A nanobody against a DUF4382 domain-containing protein

The target was a DUF4382 domain-containing protein from a Candidatus Bathyarchaeota archaeon, with this sequence: MRRWIKLIGRGGTTLIAVGCAPLLVLLSPPAHEFYEVASIPIMGRTWMSPYSRSLTPQEELSVSIITNGTIRVYLLEVSVFDIYEWIISMEPAVDPREIRQEEYLLEYLEENSHVKVAEKISVNGEITLEYVPTKITNITLILHNPNLDPIEFRIKGSISRTIAPKSRIIPVSQIVIPLGLTLTAPWIIVSLQNQKRKRQV

Its site consisted mainly of a helical face and the loop beyond it, addressed by this starting nanobody: DVQLQESGGGLVQAGGSLRLSCAASGSLGNFLYTGWWRQAPGKEREFVARILFQRNIYLADSVKGRFTISIDSAENTLALQMNRLKPEDTAVYYCFADRFLEYWGQGTQVTVSS

Backbone model:
């Protein structure tokens, strides 16, 4: 057997292994992170943020909100800290009892409308929001009670996370594996032919 | 239902120091807005100091340079270090924390004698 056929074939088996190993990651089920907020009142004419987190493009947020009345729900591409810092920039000593008045939220949204990625109205029931960022993004869920009476809510949420993006793994594997097979094939063919000759003698 | 409990108040002479602590039943790291307010007899409640998520500290002008606010992660307490105390600092000091609801402690008395 010519030495370079064996050396090229060993290189091919390495490429097959390198191409196949990341594909095993894609066979793993997505990891899930669960989040729940117990039933809490939202006072009339106020807002609150029950959830704020940084997400990557490999993460999908799914949130289900159950209410006993009409609320407005916003999903914003900012950290909740940025909203509080904006409020504090106007009133550095704001009373904690007043920071959640709807006027602060509505003025924030008017001046920063570009951060709003979703808005829904829940009417005495359940709504679902789903979101996947295109880049690493801070997101904040906002609940707004525009009514005079308190409204109760409950949240169930999950983040579905993949370990690596399919869009990068699959194209590379589609090139590397066939290349490895092509480089390995002559070595395998010659080896099988040598074994066949030994048996016939 | 978070519970807040203040401690460390008492009687001190002018120029002295006190350290107030506020113990929380939940992790203080989960709150967005924490701090201290105070109320002197016959007066409205007045802002003292606050921390926004352990990162943005603000103190009232009347206490700047004399008071320091901090969170002790090991003890899970919000602390107010009060130095160079004056008689006008005499008040009941309340800690607060805010996440879904605002929570207040019962208050601790600080009395500064001349």
């Amino acid at each position: 057997m010519r030495r370079w056929i064996k050396l090229i074939g060993r290189g091919g088996t390495t490429l097959i292994a390198v191409g196949c190993a990341p594909l095993l990651v894609l066979l793993s089920p997505p990891a899930h992170e669960f989040y729940e907020v117990a039933s809490i009142p939202i006072m009339g004419r106020t807002w609150m943020s029950p959830y704020s987190r940084s997400l990557t493009p490999q993460e999908e947020l799914s949130v289900s909100i159950i209410t006993n009345g009409t609320i407005r729900v916003y999903l914003l591409e900012v950290s909740v800290f940025d909203i509080y810092e904006w409020i504090i920039s106007m009133e550095p000593a704001v009373d904690p009892r007043e920071i959640r008045q709807e006027e602060y939220l509505l003025e924030y949204l008017e001046e920063n409308s570009h951060v709003k990625v979703a808005e829904k109205i829940s009417v005495n029931g359940e709504i679902t929001l789903e979101y996947v960022p295109t880049k690493i993004t801070n997101i904040t869920l906002i609940l707004h009670n525009p009514n005079l009476d308190p409204i109760e809510f409950r949240i169930k949420g999950s983040i579905s996370r993949t370990i690596a993006p399919k869009s990068r793994i699959i194209p590379v594997s589609q090139i590397v594996i066939p290349l490895g097979l092509t480089l390995t094939a002559p070595w395998i063919i010659v080896s099988l032919q040598n074994q066949k000759r030994k048996r016939q003698v | 239902d978070v519970q807040l409990q203040e401690s460390g108040g008492g009687l001190v002479q002018a120029g002295g120091s006190l350290r107030l602590s506020c113990a929380a039943s939940g992790s203080l790291g989960n709150f967005l807005y924490t701090g201290w307010w105070r109320q002197a007899p016959g007066k409205e409640r007045e802002f003292v100091a606050r921390i926004l998520f352990q990162r943005n500290i603000y103190l009232a002008d009347s206490v700047k340079g004399r008071f320091t606010i901090s969170i002790d992660s090991a003890e899970n307490t919000l602390a107010l270090q009060m130095n160079r105390l004056k008689p006008e600092d005499t008040a009941v000091y309340y800690c607060f924390a805010d996440r879904f609801l605002e929570y207040w402690g019962q208050g601790t008395q600080v009395t500064v004698s001349s």

All structures and outcomes here are model predictions, and experiments might show otherwise. Numbering runs sequentially along each chain, not by an antibody scheme.

At the start, CDR1 and CDR2 lay against target Val80, Phe81, Tyr84, Glu85 and Ile88, while framework aromatics met target Ala93, Asp95 and Pro96. CDR3 brought two acidic side chains to target Arg100.

The first design carried p.Phe100Gly in CDR3, and the model predicted impaired binding. The ring had rested on target Val37, Ile40, Met48 and Pro50, whereas the variant could not be placed reliably. Glycine removes nonpolar surface and loosens the backbone, and either could have been responsible. The change was dropped.

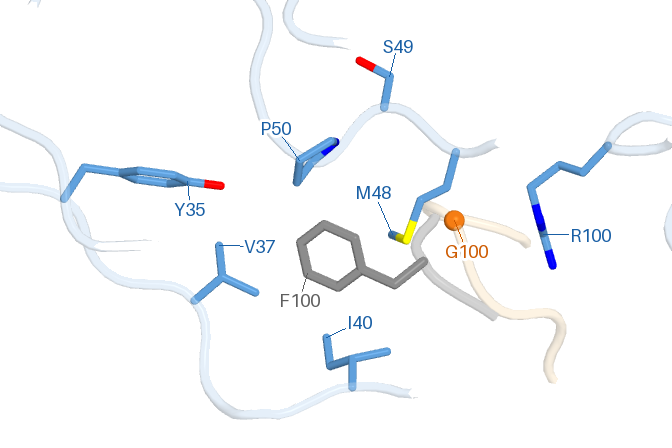
Close-up of p.Phe100Gly laid onto the earlier pose, with the old side chain gray, the new residue orange, and target residues including Val37, Ile40, Met48 and Pro50 blue. These views use one predicted model apiece and draw its polar contacts as dashes; a bond that most other predictions lack is treated as absent in the text.

After p.Arg55Phe in CDR2, binding was tentatively predicted to fall. The arginine had only grazed target Phe81, and phenylalanine left the complex without a dependable pose. So slight a contact does not explain the loss. The starting sequence remained the best design so far.

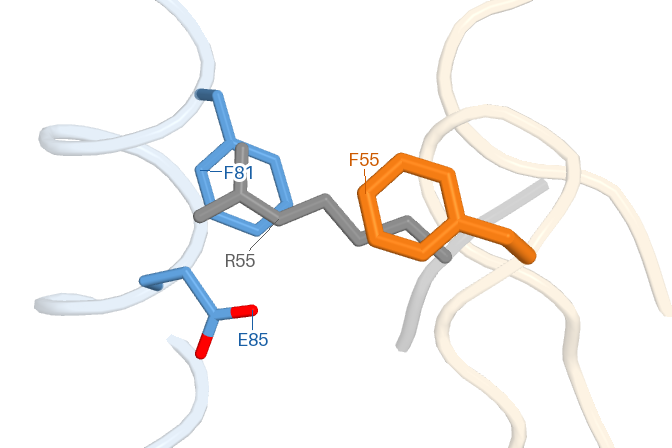
Close-up of p.Arg55Phe with target Phe81 and Glu85.

With p.Gln54Ser in CDR2, the complex was expected to be more stable. Glutamine had found no lasting partner, but serine hydrogen-bonded to target Glu85, suggesting that a short polar group fitted better beside the helix. Elsewhere, binder Tyr33 gained target Ile88 and Ile99, and binder Phe47 gained target Pro92, while binder Leu52 and Asp98 let go of target Tyr84. The benefit may have involved this wider resettling. The change was carried forward.

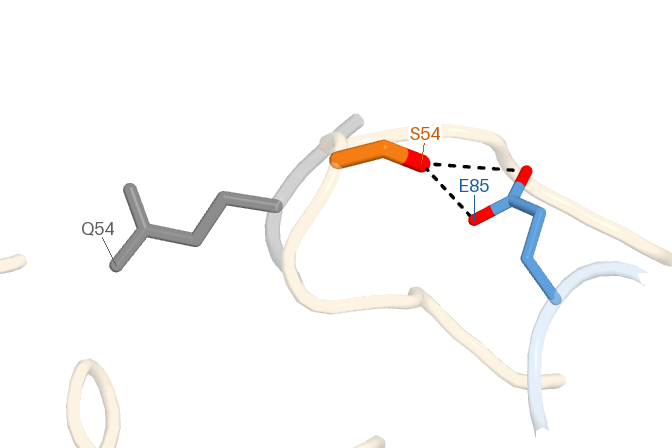
Close-up of p.Gln54Ser with target Glu85, the old binder laid onto the new pose.

For p.Phe100Tyr, the model indicated essentially unaltered binding. In the best design so far, phenylalanine lay against target Ser49 and Pro50, with a backbone hydrogen bond to target Arg100. Tyrosine kept the latter two contacts, and binder Leu101 picked up target Ile40. Either ring apparently served, and phenylalanine stayed.

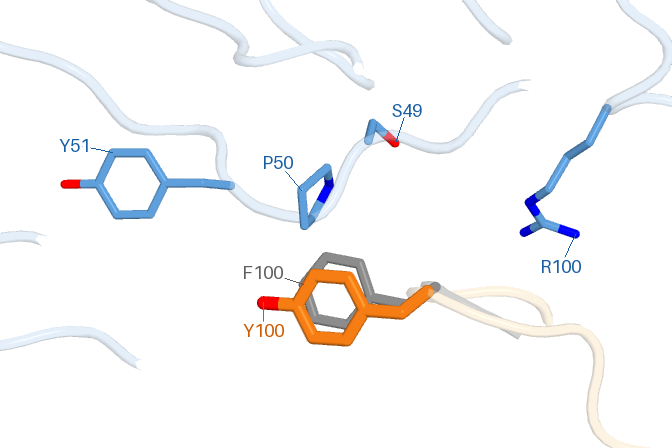
Close-up of p.Phe100Tyr with target Ser49, Pro50, Tyr51 and Arg100.

Predicted binding after p.Asp98Met in CDR3 was greatly reduced. Aspartate had formed a salt bridge with target Arg100, whereas methionine merely brushed target Tyr84. Binder Phe100 also lost its contact with target Ser49 and its backbone bond to target Arg100, so the damage may have reflected a disturbed loop more than the missing charge alone. Aspartate was retained.

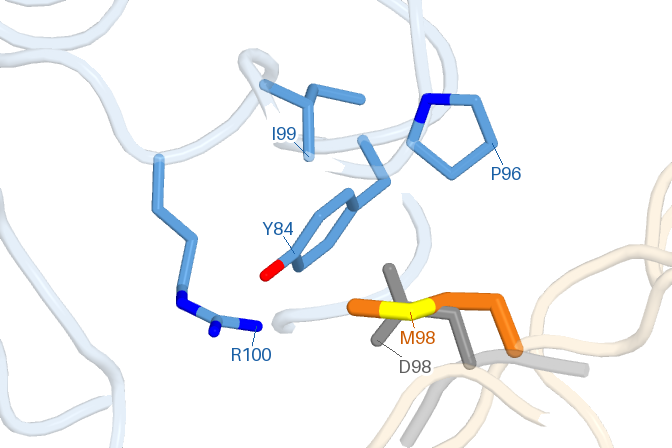
Close-up of p.Asp98Met with target Tyr84, Pro96, Ile99 and Arg100.

Once the binder acquired p.Ser54His, the modelled complex was far less stable. The hydrogen bond to target Glu85 disappeared, and histidine held no consistent contact. Binder Phe47, Arg50 and Tyr58 lost their respective contacts with target Pro92, the Val94 backbone and Ser89, although binder Leu52 gained target Tyr84 and binder Trp104 gained target Arg97. Taken with glutamine, this suggested that the position suited a small residue. Serine stayed.

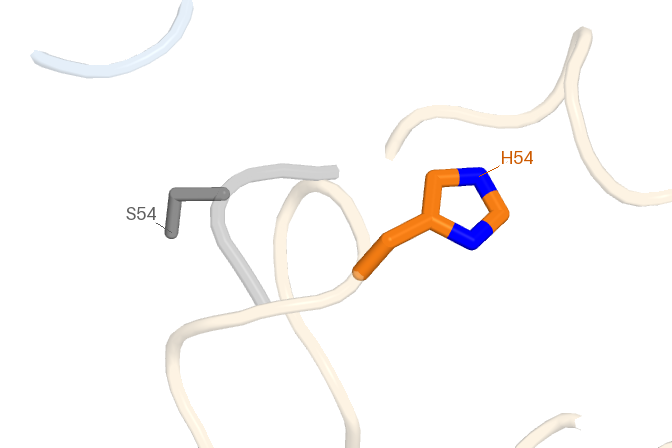
Close-up of p.Ser54His, the old binder laid onto the new pose, with no target residue near enough to draw.

The model output for p.Tyr33Asp in CDR1 was improved binding. Tyrosine had leaned on target Tyr84, Ile88 and Ile99, and aspartate kept only Ile88, so the contacts do not account for the gain. Relief of crowding is one possibility, as is longer-range attraction to the site's arginines. This change joined p.Gln54Ser in the best design so far.

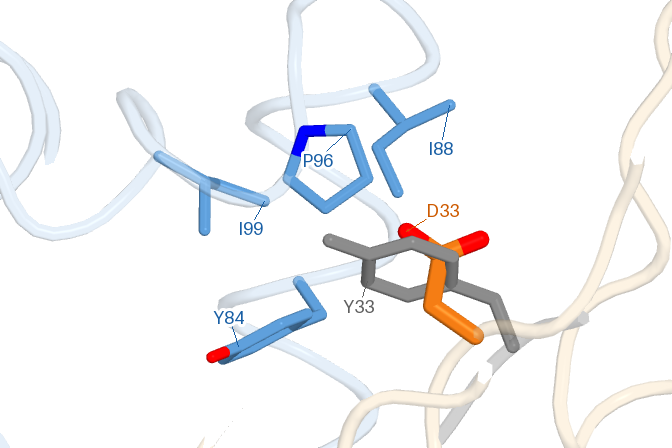
Close-up of p.Tyr33Asp with target Tyr84, Ile88, Pro96 and Ile99.

Binding after p.Glu102Asp in CDR3 was tentatively computed to be unchanged. Like glutamate, aspartate lay against target Arg97 and formed a salt bridge with target Arg100, and it also touched target Pro96. The acid's length seemed to matter little, and glutamate was kept.

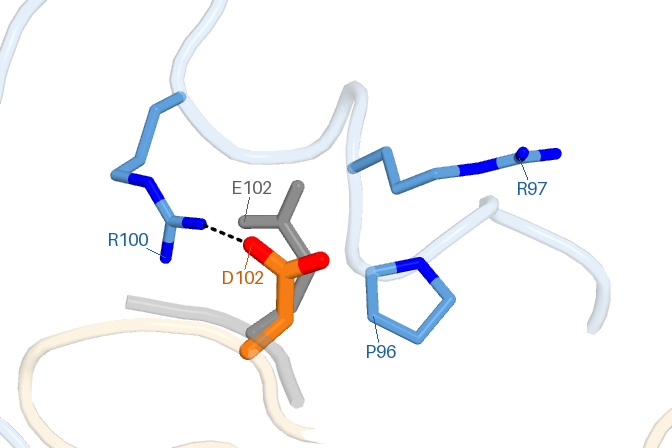
Close-up of p.Glu102Asp with target Pro96, Arg97 and Arg100.

With p.Phe53Asn in CDR2, the complex was predicted to be about as stable as before. Both side chains met target Phe81, so pairing two aromatic rings appeared unnecessary. Binder Leu52 gained target Tyr84, while binder Asp33 lost target Ile88 and binder Ser54 lost its bond to target Glu85, a hint that serine's value went beyond that bond. The change was not adopted.

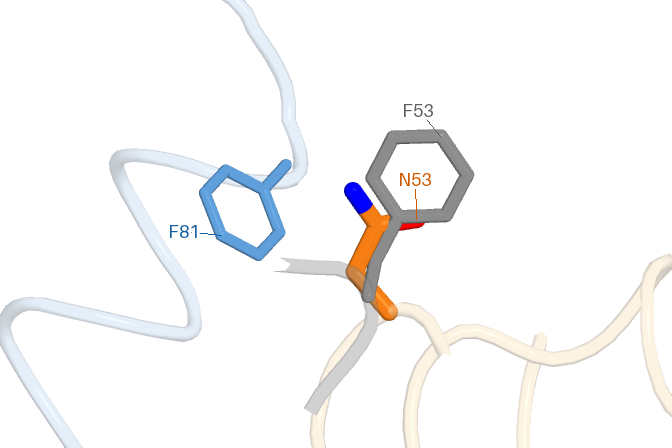
Close-up of p.Phe53Asn with target Phe81.

For p.Leu101Asn in CDR3, the model reported much the same binding. Leucine had only skimmed target Ile40 and Arg100, and asparagine skimmed Arg100 alone. There was probably little buried surface to lose. Leucine stayed.

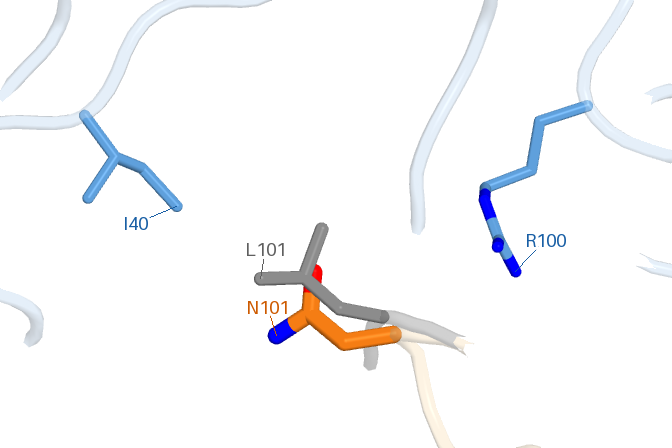
Close-up of p.Leu101Asn with target Ile40 and Arg100.

After p.Glu102Arg, predicted binding was reduced. The new arginine still lay along target Arg97 and reached target Pro96, but the salt bridge to target Arg100 gave way to two positive charges close together. Since both acids had served equally, charge was the likely cause. The change was discarded.

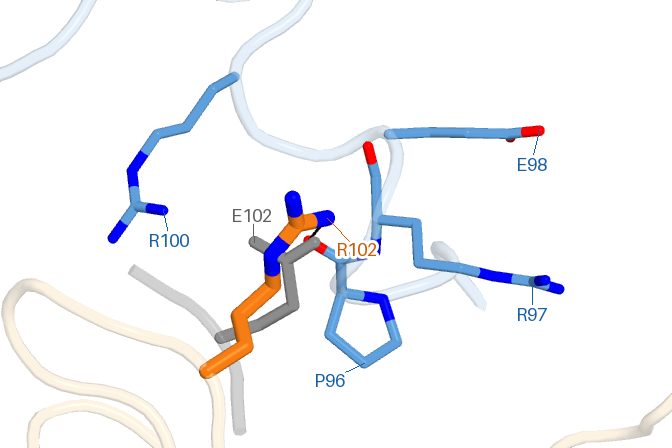
Close-up of p.Glu102Arg with target Pro96, Arg97, Glu98 and Arg100.

Given p.Asp98Leu, the complex was expected to remain about as stable. Aspartate, now bonded to target Tyr84 again as well as paired with target Arg100, gave up both interactions for nonpolar packing against Tyr84. The salt bridge therefore looked replaceable. Leucine may have compensated where methionine hardly made contact, though methionine was tested before p.Tyr33Asp, which clouds the comparison. Aspartate remained.

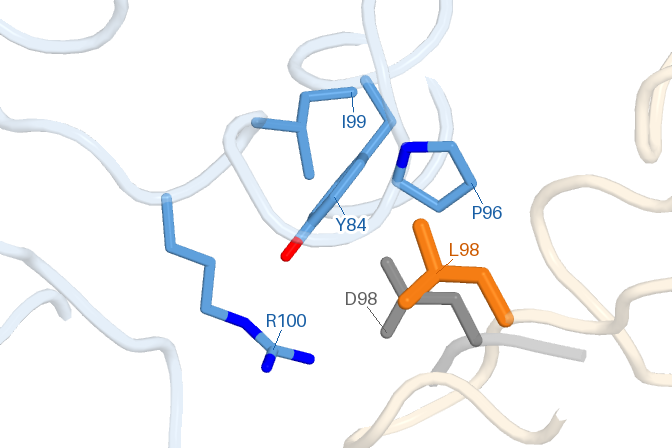
Close-up of p.Asp98Leu with target Tyr84, Pro96, Ile99 and Arg100.

Modelling of p.Phe96Asp in CDR3 pointed to impaired binding. The binder's phenylalanine had sat against target Pro96, which aspartate scarcely reached. Aromatic faces pack well against proline rings, and a short charged group was presumably a poor substitute. Phenylalanine was kept.

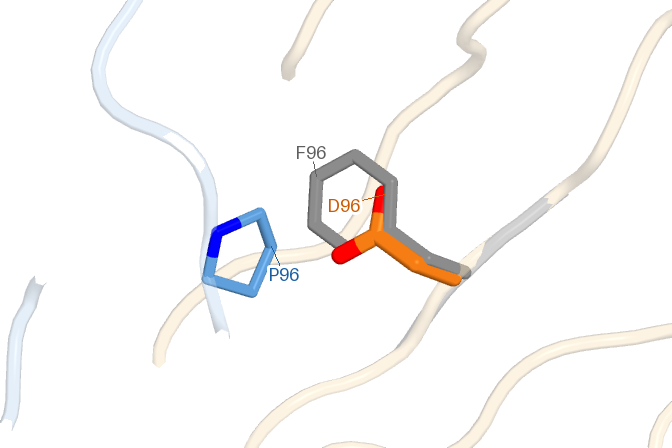
Close-up of p.Phe96Asp with target Pro96.

Computed binding after p.Phe53Thr was roughly unchanged. Threonine preserved the contact with target Phe81, again suggesting that a smaller polar residue sufficed. Binder Asp98 gained target Pro96, and binder Arg99 made a backbone hydrogen bond to target Tyr84, without evident benefit. The change was left out.

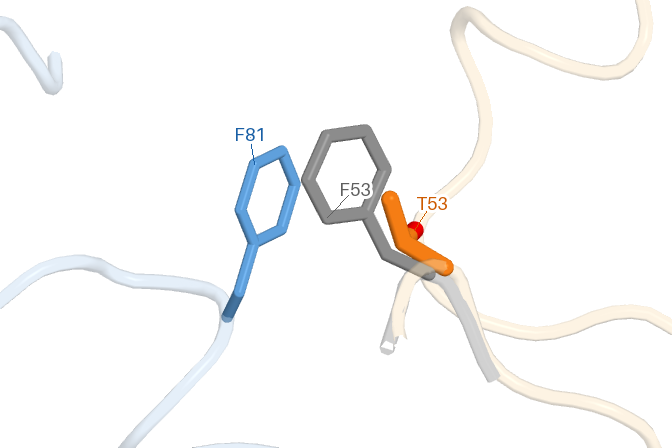
Close-up of p.Phe53Thr with target Phe81.

With p.Leu101Phe, the modelled complex was about as stable as before. Leucine's glancing contacts with target Ile40 and Arg100 became a glancing contact with Arg100 only. As with asparagine, the side chain seemed too peripheral to matter, and leucine was retained.

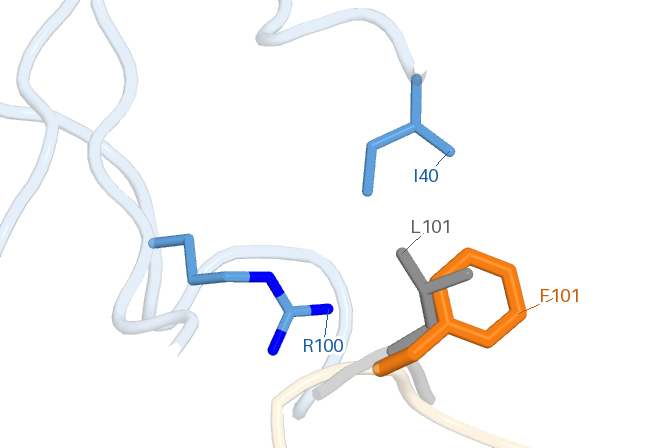
Close-up of p.Leu101Phe with target Ile40 and Arg100.

The best design overall combined p.Tyr33Asp and p.Gln54Ser. It was predicted to bind far better than the start, with moderate confidence in the modelled interface. Its sequence was: DVQLQESGGGLVQAGGSLRLSCAASGSLGNFLDTGWWRQAPGKEREFVARILFSRNIYLADSVKGRFTISIDSAENTLALQMNRLKPEDTAVYYCFADRFLEYWGQGTQVTVSS

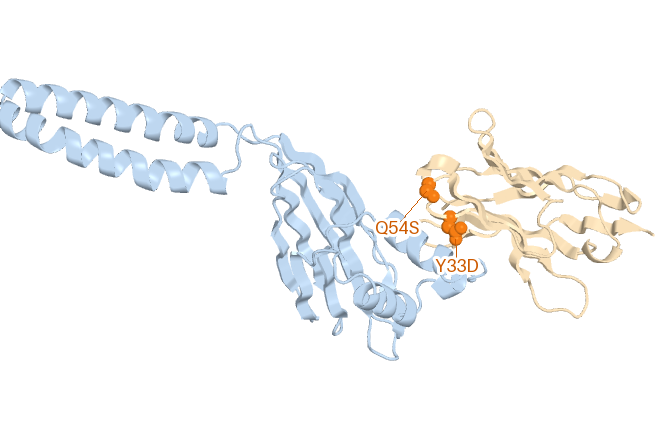
The whole final complex, with the target pale blue, the binder pale orange, and the side chains of binder Asp33 and Ser54 as orange spheres.

The predictions favored a binder that covered both helix and loop. Binder Leu32, Leu52, Phe53 and Tyr58 lined the helix, Ser54 and Asn56 bonded to target Glu85, and binder Arg50 held the backbone of target Pro92 and Val94. Binder Trp37, Phe96 and Trp104 surrounded target Pro96. Many of these positions were never varied, so their importance rests on the modelled contacts alone.

Among the binder positions tested, the predictions favored aromatic rings at 96 and 100, a small polar residue at 54, aspartate over tyrosine at 33, and an acid of either length at 102, facing target Arg100. Position 98 accepted aspartate or leucine, while 53 and 101 tolerated the alternatives tried. They argued against glycine at 100, aspartate at 96, histidine at 54, phenylalanine at 55, methionine at 98 and a positive charge at 102.